# Designing a minibinder against a DUF1573 protein

A surface that mixes exposed aromatic rings, small polar side chains and positively charged arginines poses an awkward problem: a binder must cover the greasy parts without stranding the polar ones away from water. This site on a bacterial DUF1573 domain-containing protein offered such a mixture, mostly on strands and loops.

Target sequence: MCSKSFSGSLVGGLLATAALCAQPFPPELELLQPLPSIELPDTARFATVTVLFRNRGGQLLQLRAVRSECWCATVSVQRGGVPPDSLGILRVMVTAAGLGDEREERLRFTIESNACNSPLVFELPVRRR

Starting binder, a helical design of 87 residues: GRGEILEAIRMLRELRREETDPAKRALYSHAIIILEEAVKNGVYSEAAQKVIDVVRAIYAKGTASPEEVEDLAEYLIELADDVAAAQ

Predicted structure:
């Protein structure tokens, strides 16, 4: 969980209660668990999944890019901002041609955003049958 | 229709041949795969037309802008959904 330091006022009038003005928490991206598994039957050339996330912060969350470490995936990035406590989605397509011969792999992705926990790295399992 | 998709596949192969950015090369390869599946399954949807249109725009210039890369990725996944639904 990201946090933001609060500045307290040390100077005030005789009757002033020092009101600590908390700034809204910065955006924070939380991936909803469990993450999906990408199922790619031997007869299929591609598969798609949807990854859900939530903005745990108090400010608008904007995703700039999502990168895959291998060239096996195409990712569609939600272009609009995600308000506090709202859900967002990522769409991921994987092609069989971009994968090796393993029955199971883990694909690693990096989300770049204005969130305090950016960059965020996550993995999706891929299972071939 | 089918002829337009086949033309888009040819354009993508030409674009890929000249492209040095691995991310763009991968995107073009994925586009070819999904378009081939669309033809195989008779899928000539609005998403397919969007893919064709953005490929034509990229081909005319010889390079994809950052916005066109994002558009192509989005439209490809929409088309992949259409293809999956038709299977």
């Amino acid at each position: 969980m990201c946090s933001k330091s609060f500045s307290g006022s040390l100077v005030g009038g005789l009757l002033a209660t020092a009101a600590l003005c908390a700034q809204p928490f910065p955006p924070e991206l939380e991936l909803l668990q469990p993450l999906p598994s990408i199922e790619l039957p031997d007869t299929a050339r591609f598969a798609t999944v949807t990854v859900l996330f939530r903005n745990r912060g108090g400010q608008l969350l904007q995703l700039r890019a999502v990168r895959s470490e291998c060239w096996c995936a195409t990712v569609s990035v939600q272009r609009g901002g995600v308000p506090p406590d709202s859900l967002g989605i990522l769409r991921v397509m994987v092609t069989a041609a971009g994968l090796g011969d393993e029955r199971e792999e883990r694909l690693r992705f990096t989300i770049e955003s204005n969130a305090c926990n950016s960059p965020l790295v996550f993995e999706l399992p891929v299972r071939r049958r | 229709g089918r002829g337009e998709i086949l033309e888009a596949i040819r354009m993508l192969r030409e674009l890929r041949r000249e492209e040095t950015d691995p991310a763009k090369r991968a995107l073009y390869s994925h586009a070819i795969i999904i378009l081939e599946e669309a033809v195989k399954n008779g899928v000539y949807s609005e998403a397919a037309q969007k893919v064709i249109d953005v490929v034509r725009a990229i081909y005319a210039k010889g390079t994809a802008s950052p916005e066109e890369v994002e558009d192509l990725a989005e439209y490809l996944i929409e088309l992949a959904d259409d293809v999956a639904a038709a299977q």

All structures and binding effects here were computed, and only experiments could confirm them.

Step 1. With E37→M, the binder's predicted hold on the target loosened sharply. On binder helix 2, E37 had rested against target R45 and F46 and formed a salt bridge with the arginine. The variant could not be placed reliably, but methionine has no charge, so losing that pairing was a plausible cause.

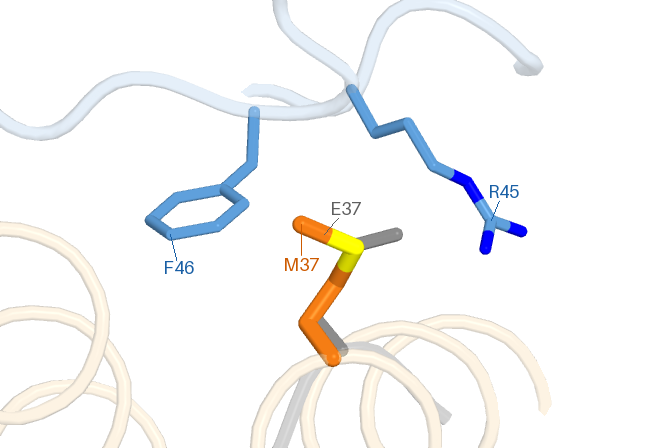
E37→M beside target R45 and F46, with the old side chain gray, the new one orange and target residues blue. The close-ups each come from a single predicted structure, whose polar contacts are dashed; the text follows the consensus of the predictions, so the two can differ.

Step 2. Carrying I77→Q + D81→E, the binder was predicted to bind far worse than the starting design. On helix 4, I77 had lain across target T74, V75, S76, R91 and M93, while D81 paired with target R91. No dependable complex emerged. Either a polar amide at a packing position or a longer acid could have been responsible.

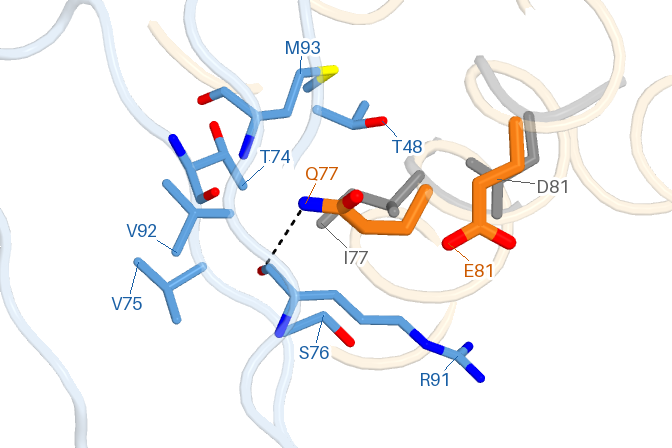
I77→Q + D81→E, with target residues including T74, S76, R91 and M93.

Step 3. The I77→M variant was expected to leave the binder much less able to bind. Methionine kept all of isoleucine's target neighbours and also reached V92, so the contacts did not explain the drop. Perhaps the strands suited a compact, branched side chain better than a flexible one.

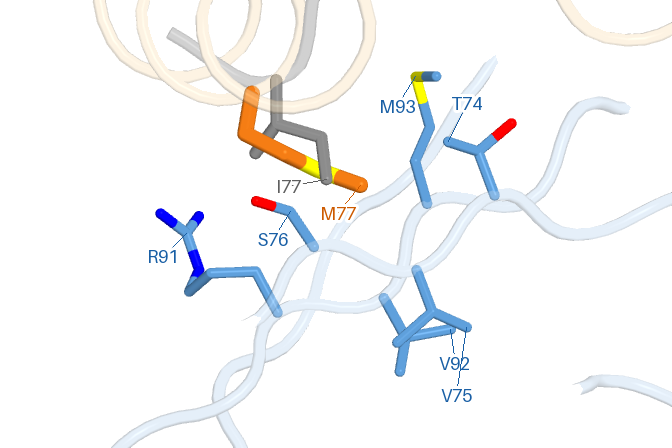
I77→M among target T74, V75, S76, R91, V92 and M93.

Step 4. Applied to the best design so far, still the original, H30→Y strongly disfavored predicted binding. From helix 2, H30 had hydrogen-bonded to target T74, T95 and the backbone of W71, while nestling against target C72, A73 and M93. Tyrosine yielded no trustworthy arrangement; its larger ring probably could not reproduce histidine's bonding geometry.

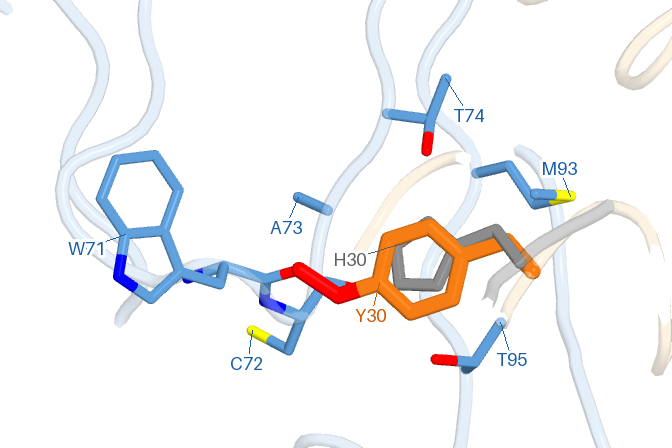
H30→Y with target W71, C72, A73, T74, M93 and T95.

Step 5. For this binder, H30→L + A80→M greatly hindered modelled binding. Leucine's side chain cannot make histidine's hydrogen bonds, and methionine added bulk where A80, on helix 4, had met target F46. The binder's placement became uncertain, and neither replacement could be blamed alone.

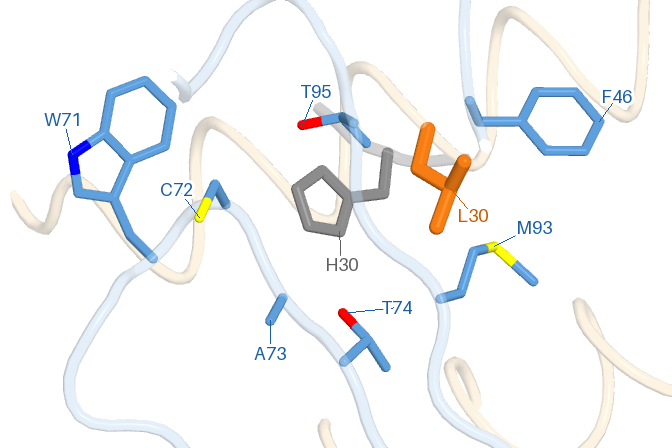
H30→L, with target residues including W71, T74, M93 and T95.

Step 6. With E37→L + A80→I, the computed grip on the target became far weaker. The pair removed the acid facing target R45 and put a branched side chain beside target F46. Lost charge and crowding were both possible, though there was no reliable structure to check.

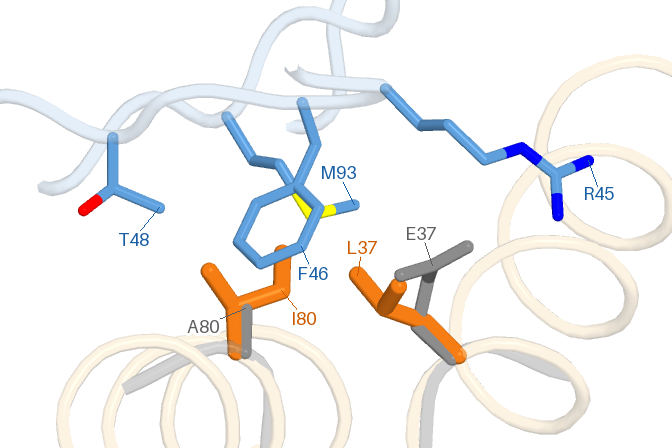
E37→L + A80→I laid onto the earlier design's pose, near target R45, F46, T48 and M93.

Step 7. Carrying L27→I + E37→D, the binder was predicted to bind about as well as the best design so far, and the pair was not kept. Binder position 27, on helix 2, only grazed target T74 before and after. D37 preserved the salt bridge to target R45 and the packing against F46, although binder I77 lost contact with target V75. This suggested that charge mattered more than length at position 37.

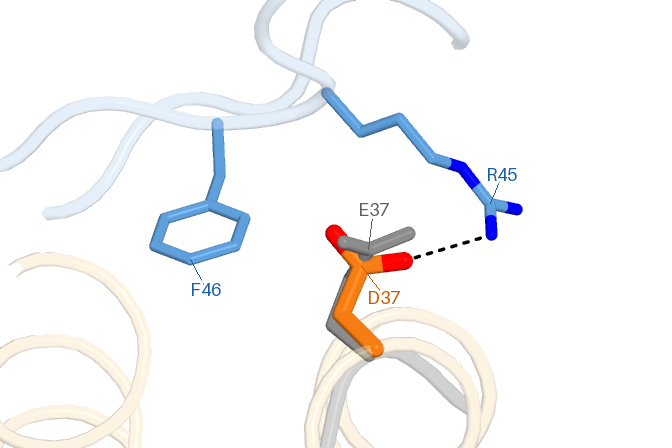
E37→D next to target R45 and F46.

Step 8. The I33→K variant was computed to be far less able to bind. I33, on helix 2, had leaned against target R45 and T95. No credible bound arrangement was found for lysine, which may have both sacrificed that packing and repelled the arginine.

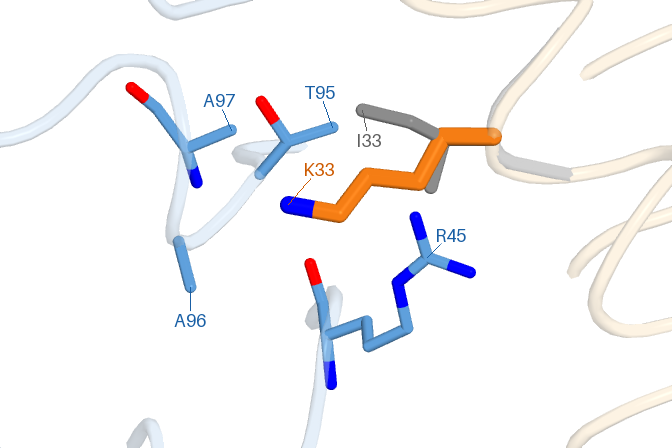
I33→K superimposed on the earlier design's pose, with target R45, T95, A96 and A97.

Step 9. Applied to the best design so far, E70→Q + D81→T disfavored binding in the prediction. On helix 4, E70 had made a backbone hydrogen bond to target R79, whereas Q70 merely brushed target R64 and R79. T81 found no steady partner in place of the bridge to target R91, and binder I77 lost target M93. Any of these losses could have contributed.

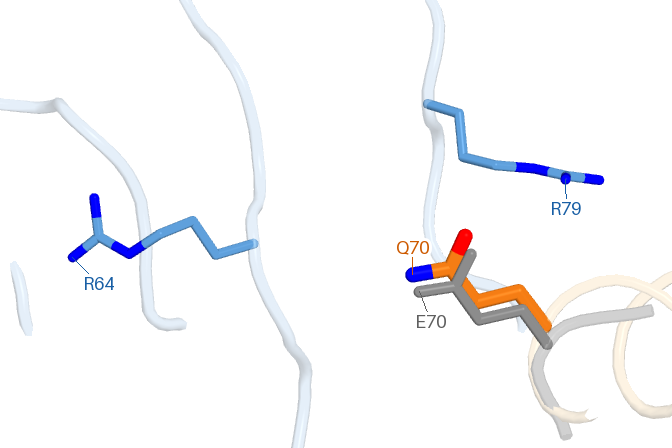
E70→Q near target R64 and R79.

Step 10. For this binder, D71→E + A84→F was expected to hinder binding. Both positions lay on helix 4. D71 had formed a salt bridge with target R79, but the longer E71 scarcely touched it, so keeping the charge did not keep the pairing. A84 had lightly met target F46, and F84 made no lasting contact despite its size.

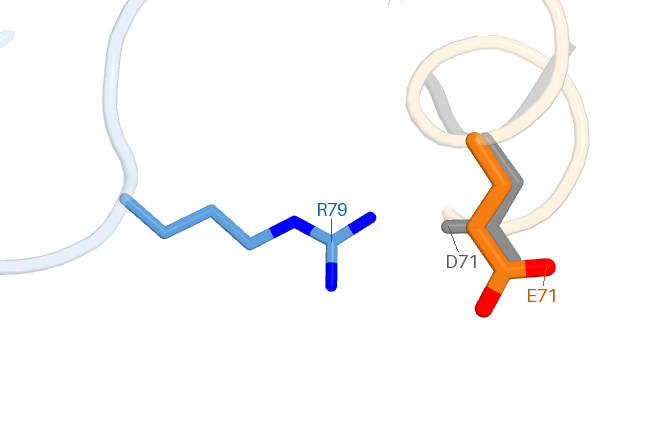
D71→E beside target R79.

Step 11. With E37→Q + A80→M, the modelled hold loosened greatly. Glutamine kept glutamate's shape but not its charge opposite target R45, while methionine enlarged the side chain facing target F46. The new contacts could not be established. Every enlargement of binder A80 had fared badly, but always alongside another suspect replacement.

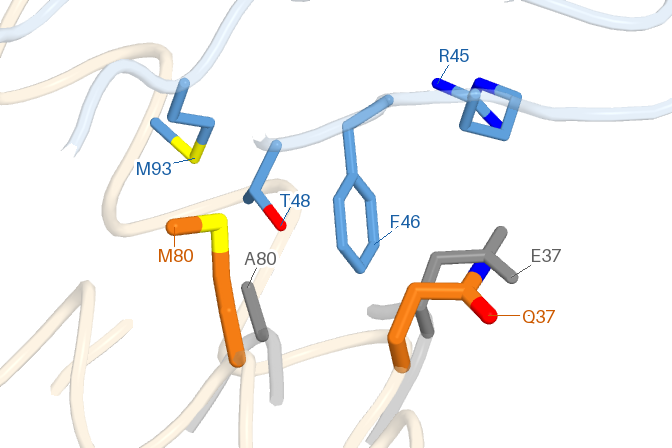
E37→Q + A80→M with target R45, F46, T48 and M93.

Step 12. Carrying A73→T + A84→F, the binder was predicted to bind far worse than the best design so far. These helix 4 alanines had only skimmed the target, A73 at T74 and V75, and A84 at F46. Such light contacts did not account for the drop, and the variant's position was too uncertain to interpret.

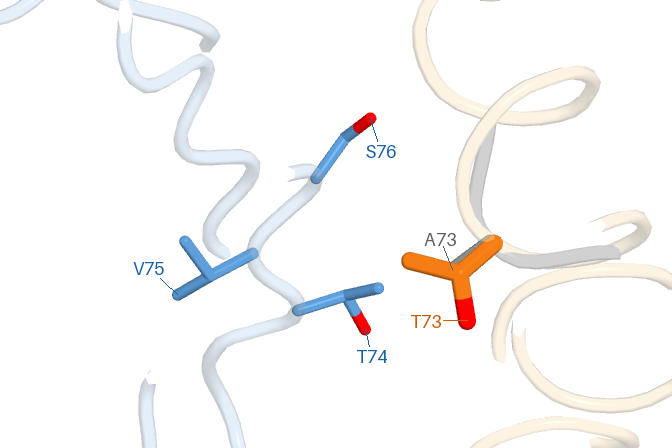
Binder A73→T facing target T74, V75 and S76.

Step 13. The E37→Q + E70→I variant was expected to be less able to bind. Q37 still lay against target R45 and F46 but made no salt bridge, and binder I33 and E36 also lost their interactions with R45. I70 gave up the backbone hydrogen bond to target R79, only brushing it and V77. The acid at 37 may therefore have held R45 in place for its neighbours.

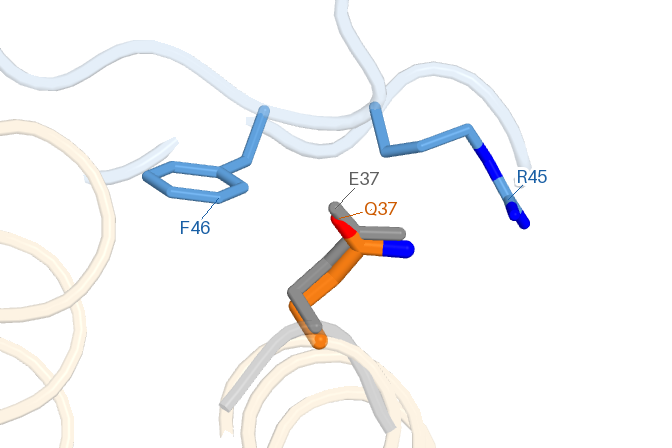
E37→Q alongside target R45 and F46.

Step 14. Applied to the best design so far, I34→K heavily disfavored computed binding. I34, on helix 2, had covered the hydrophobic target residues F46 and M93. The variant gave no convincing complex, plausibly because burying a charge against such a patch is costly.

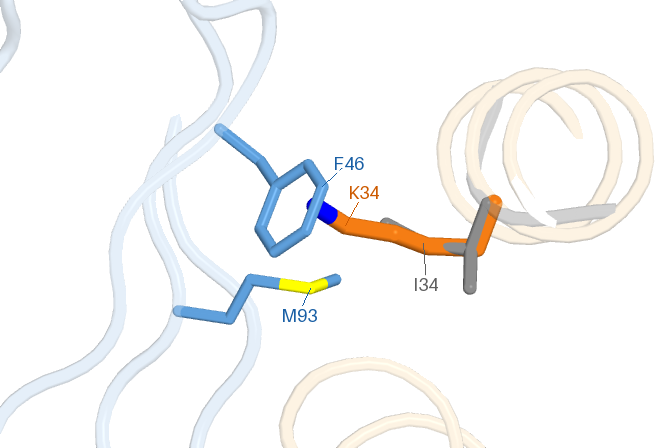
I34→K placed on the earlier design's pose, with target F46 and M93.

Step 15. For this binder, A26→S + A73→K greatly helped predicted binding, and both replacements were carried forward. On helix 2, S26 kept alanine's packing against target W71 and added a hydrogen bond to its backbone. K73 settled against target T74, which alanine had only skimmed, while binder I77 lost target V75. A small hydroxyl satisfying the loop backbone and lysine's long hydrocarbon stem were both plausible contributors, but neither was tested alone.

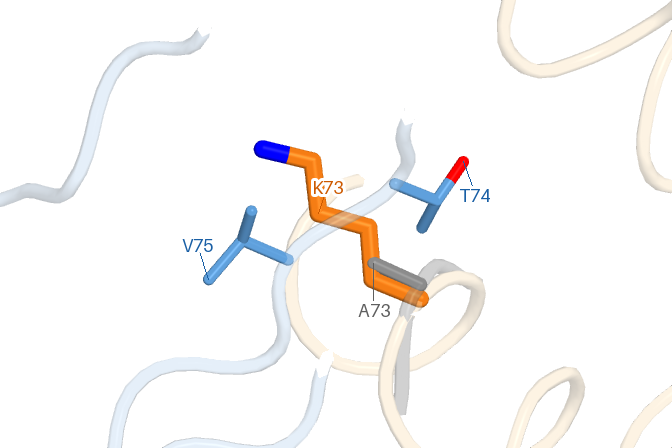
Binder A73→K beside target T74 and V75.

Step 16. With E74→I added to that design, the predicted hold tightened, and the replacement was kept. On helix 4, E74 had formed a salt bridge with target R79; I74 packed against that arginine instead, and binder I77 lost target S76. Since binder D71 still paired with R79, covering the arginine's nonpolar stem may have been worth more than another acid.

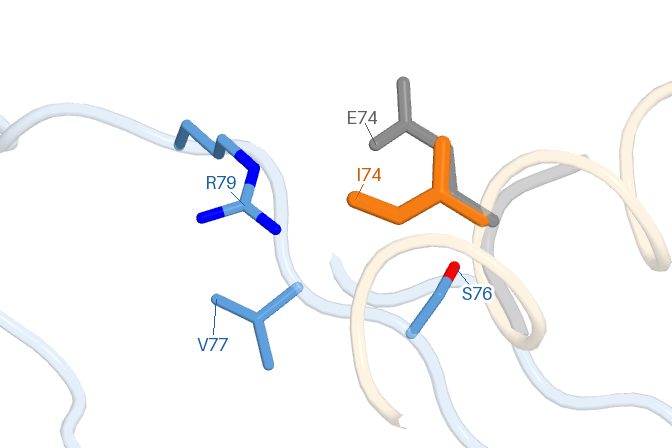
E74→I with target S76, V77 and R79.

Step 17. Carrying P66→D + I74→F, the binder was computed to bind much like the best design so far, and neither replacement was retained. Binder position 66, on helix 4, had no steady target partner in either form. F74 gave up the packing against target R79 and only grazed S76. The contacts left it unclear why this cost so little.

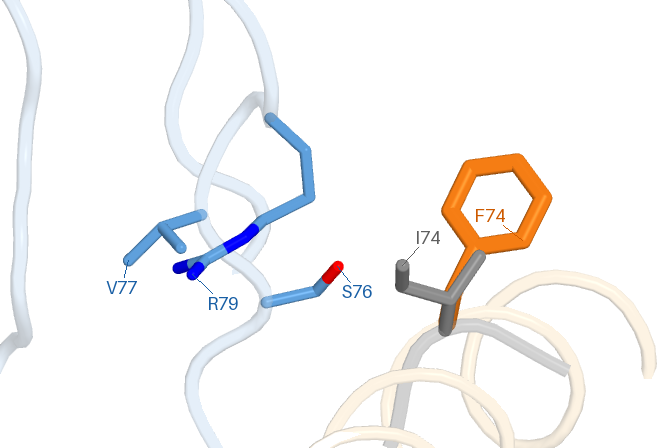
I74→F with target S76, V77 and R79.

The best design overall carried A26→S + A73→K + E74→I. It was predicted to bind far better than the start, with a confidently modelled interface.

Final sequence: GRGEILEAIRMLRELRREETDPAKRSLYSHAIIILEEAVKNGVYSEAAQKVIDVVRAIYAKGTASPEEVEDLKIYLIELADDVAAAQ

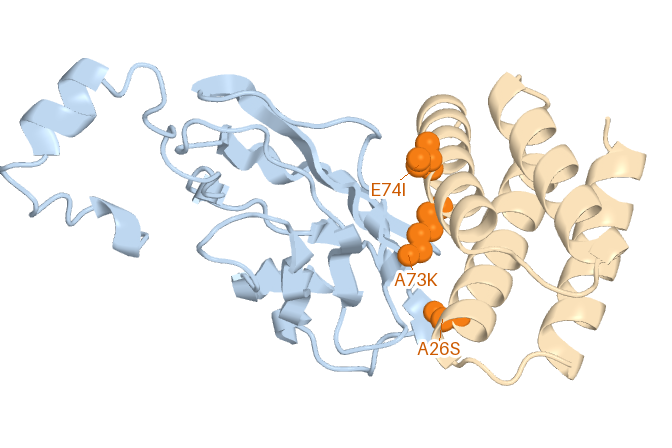
The whole final complex, with the target pale blue, the binder pale orange and the side chains that differ from the start as orange spheres.

On binder helix 2, the predictions favored histidine at 30 for its hydrogen bonds, isoleucines at 33 and 34 for packing, and an acid of either length at 37, joining E36 opposite target R45. Binder P22, A23 and S26 covered target W71, with the serine favored in combination with K73. On helix 4, they favored that lysine against target T74, isoleucine over glutamate at 74 beside target R79, and isoleucine at 77 across the strands. Paired replacements gave more tentative support to aspartates at 71 and 81, facing target R79 and R91, and to alanines at 80 and 84 near target F46.

The predictions argued against neutralizing binder position 37, putting lysine at 33 or 34, exchanging H30 for tyrosine or leucine, or making position 77 longer or more polar. Overall, they favored a binder that offered acids to the site's arginines, hydrogen bonds to the W71 loop backbone, and compact nonpolar side chains to the surface between them.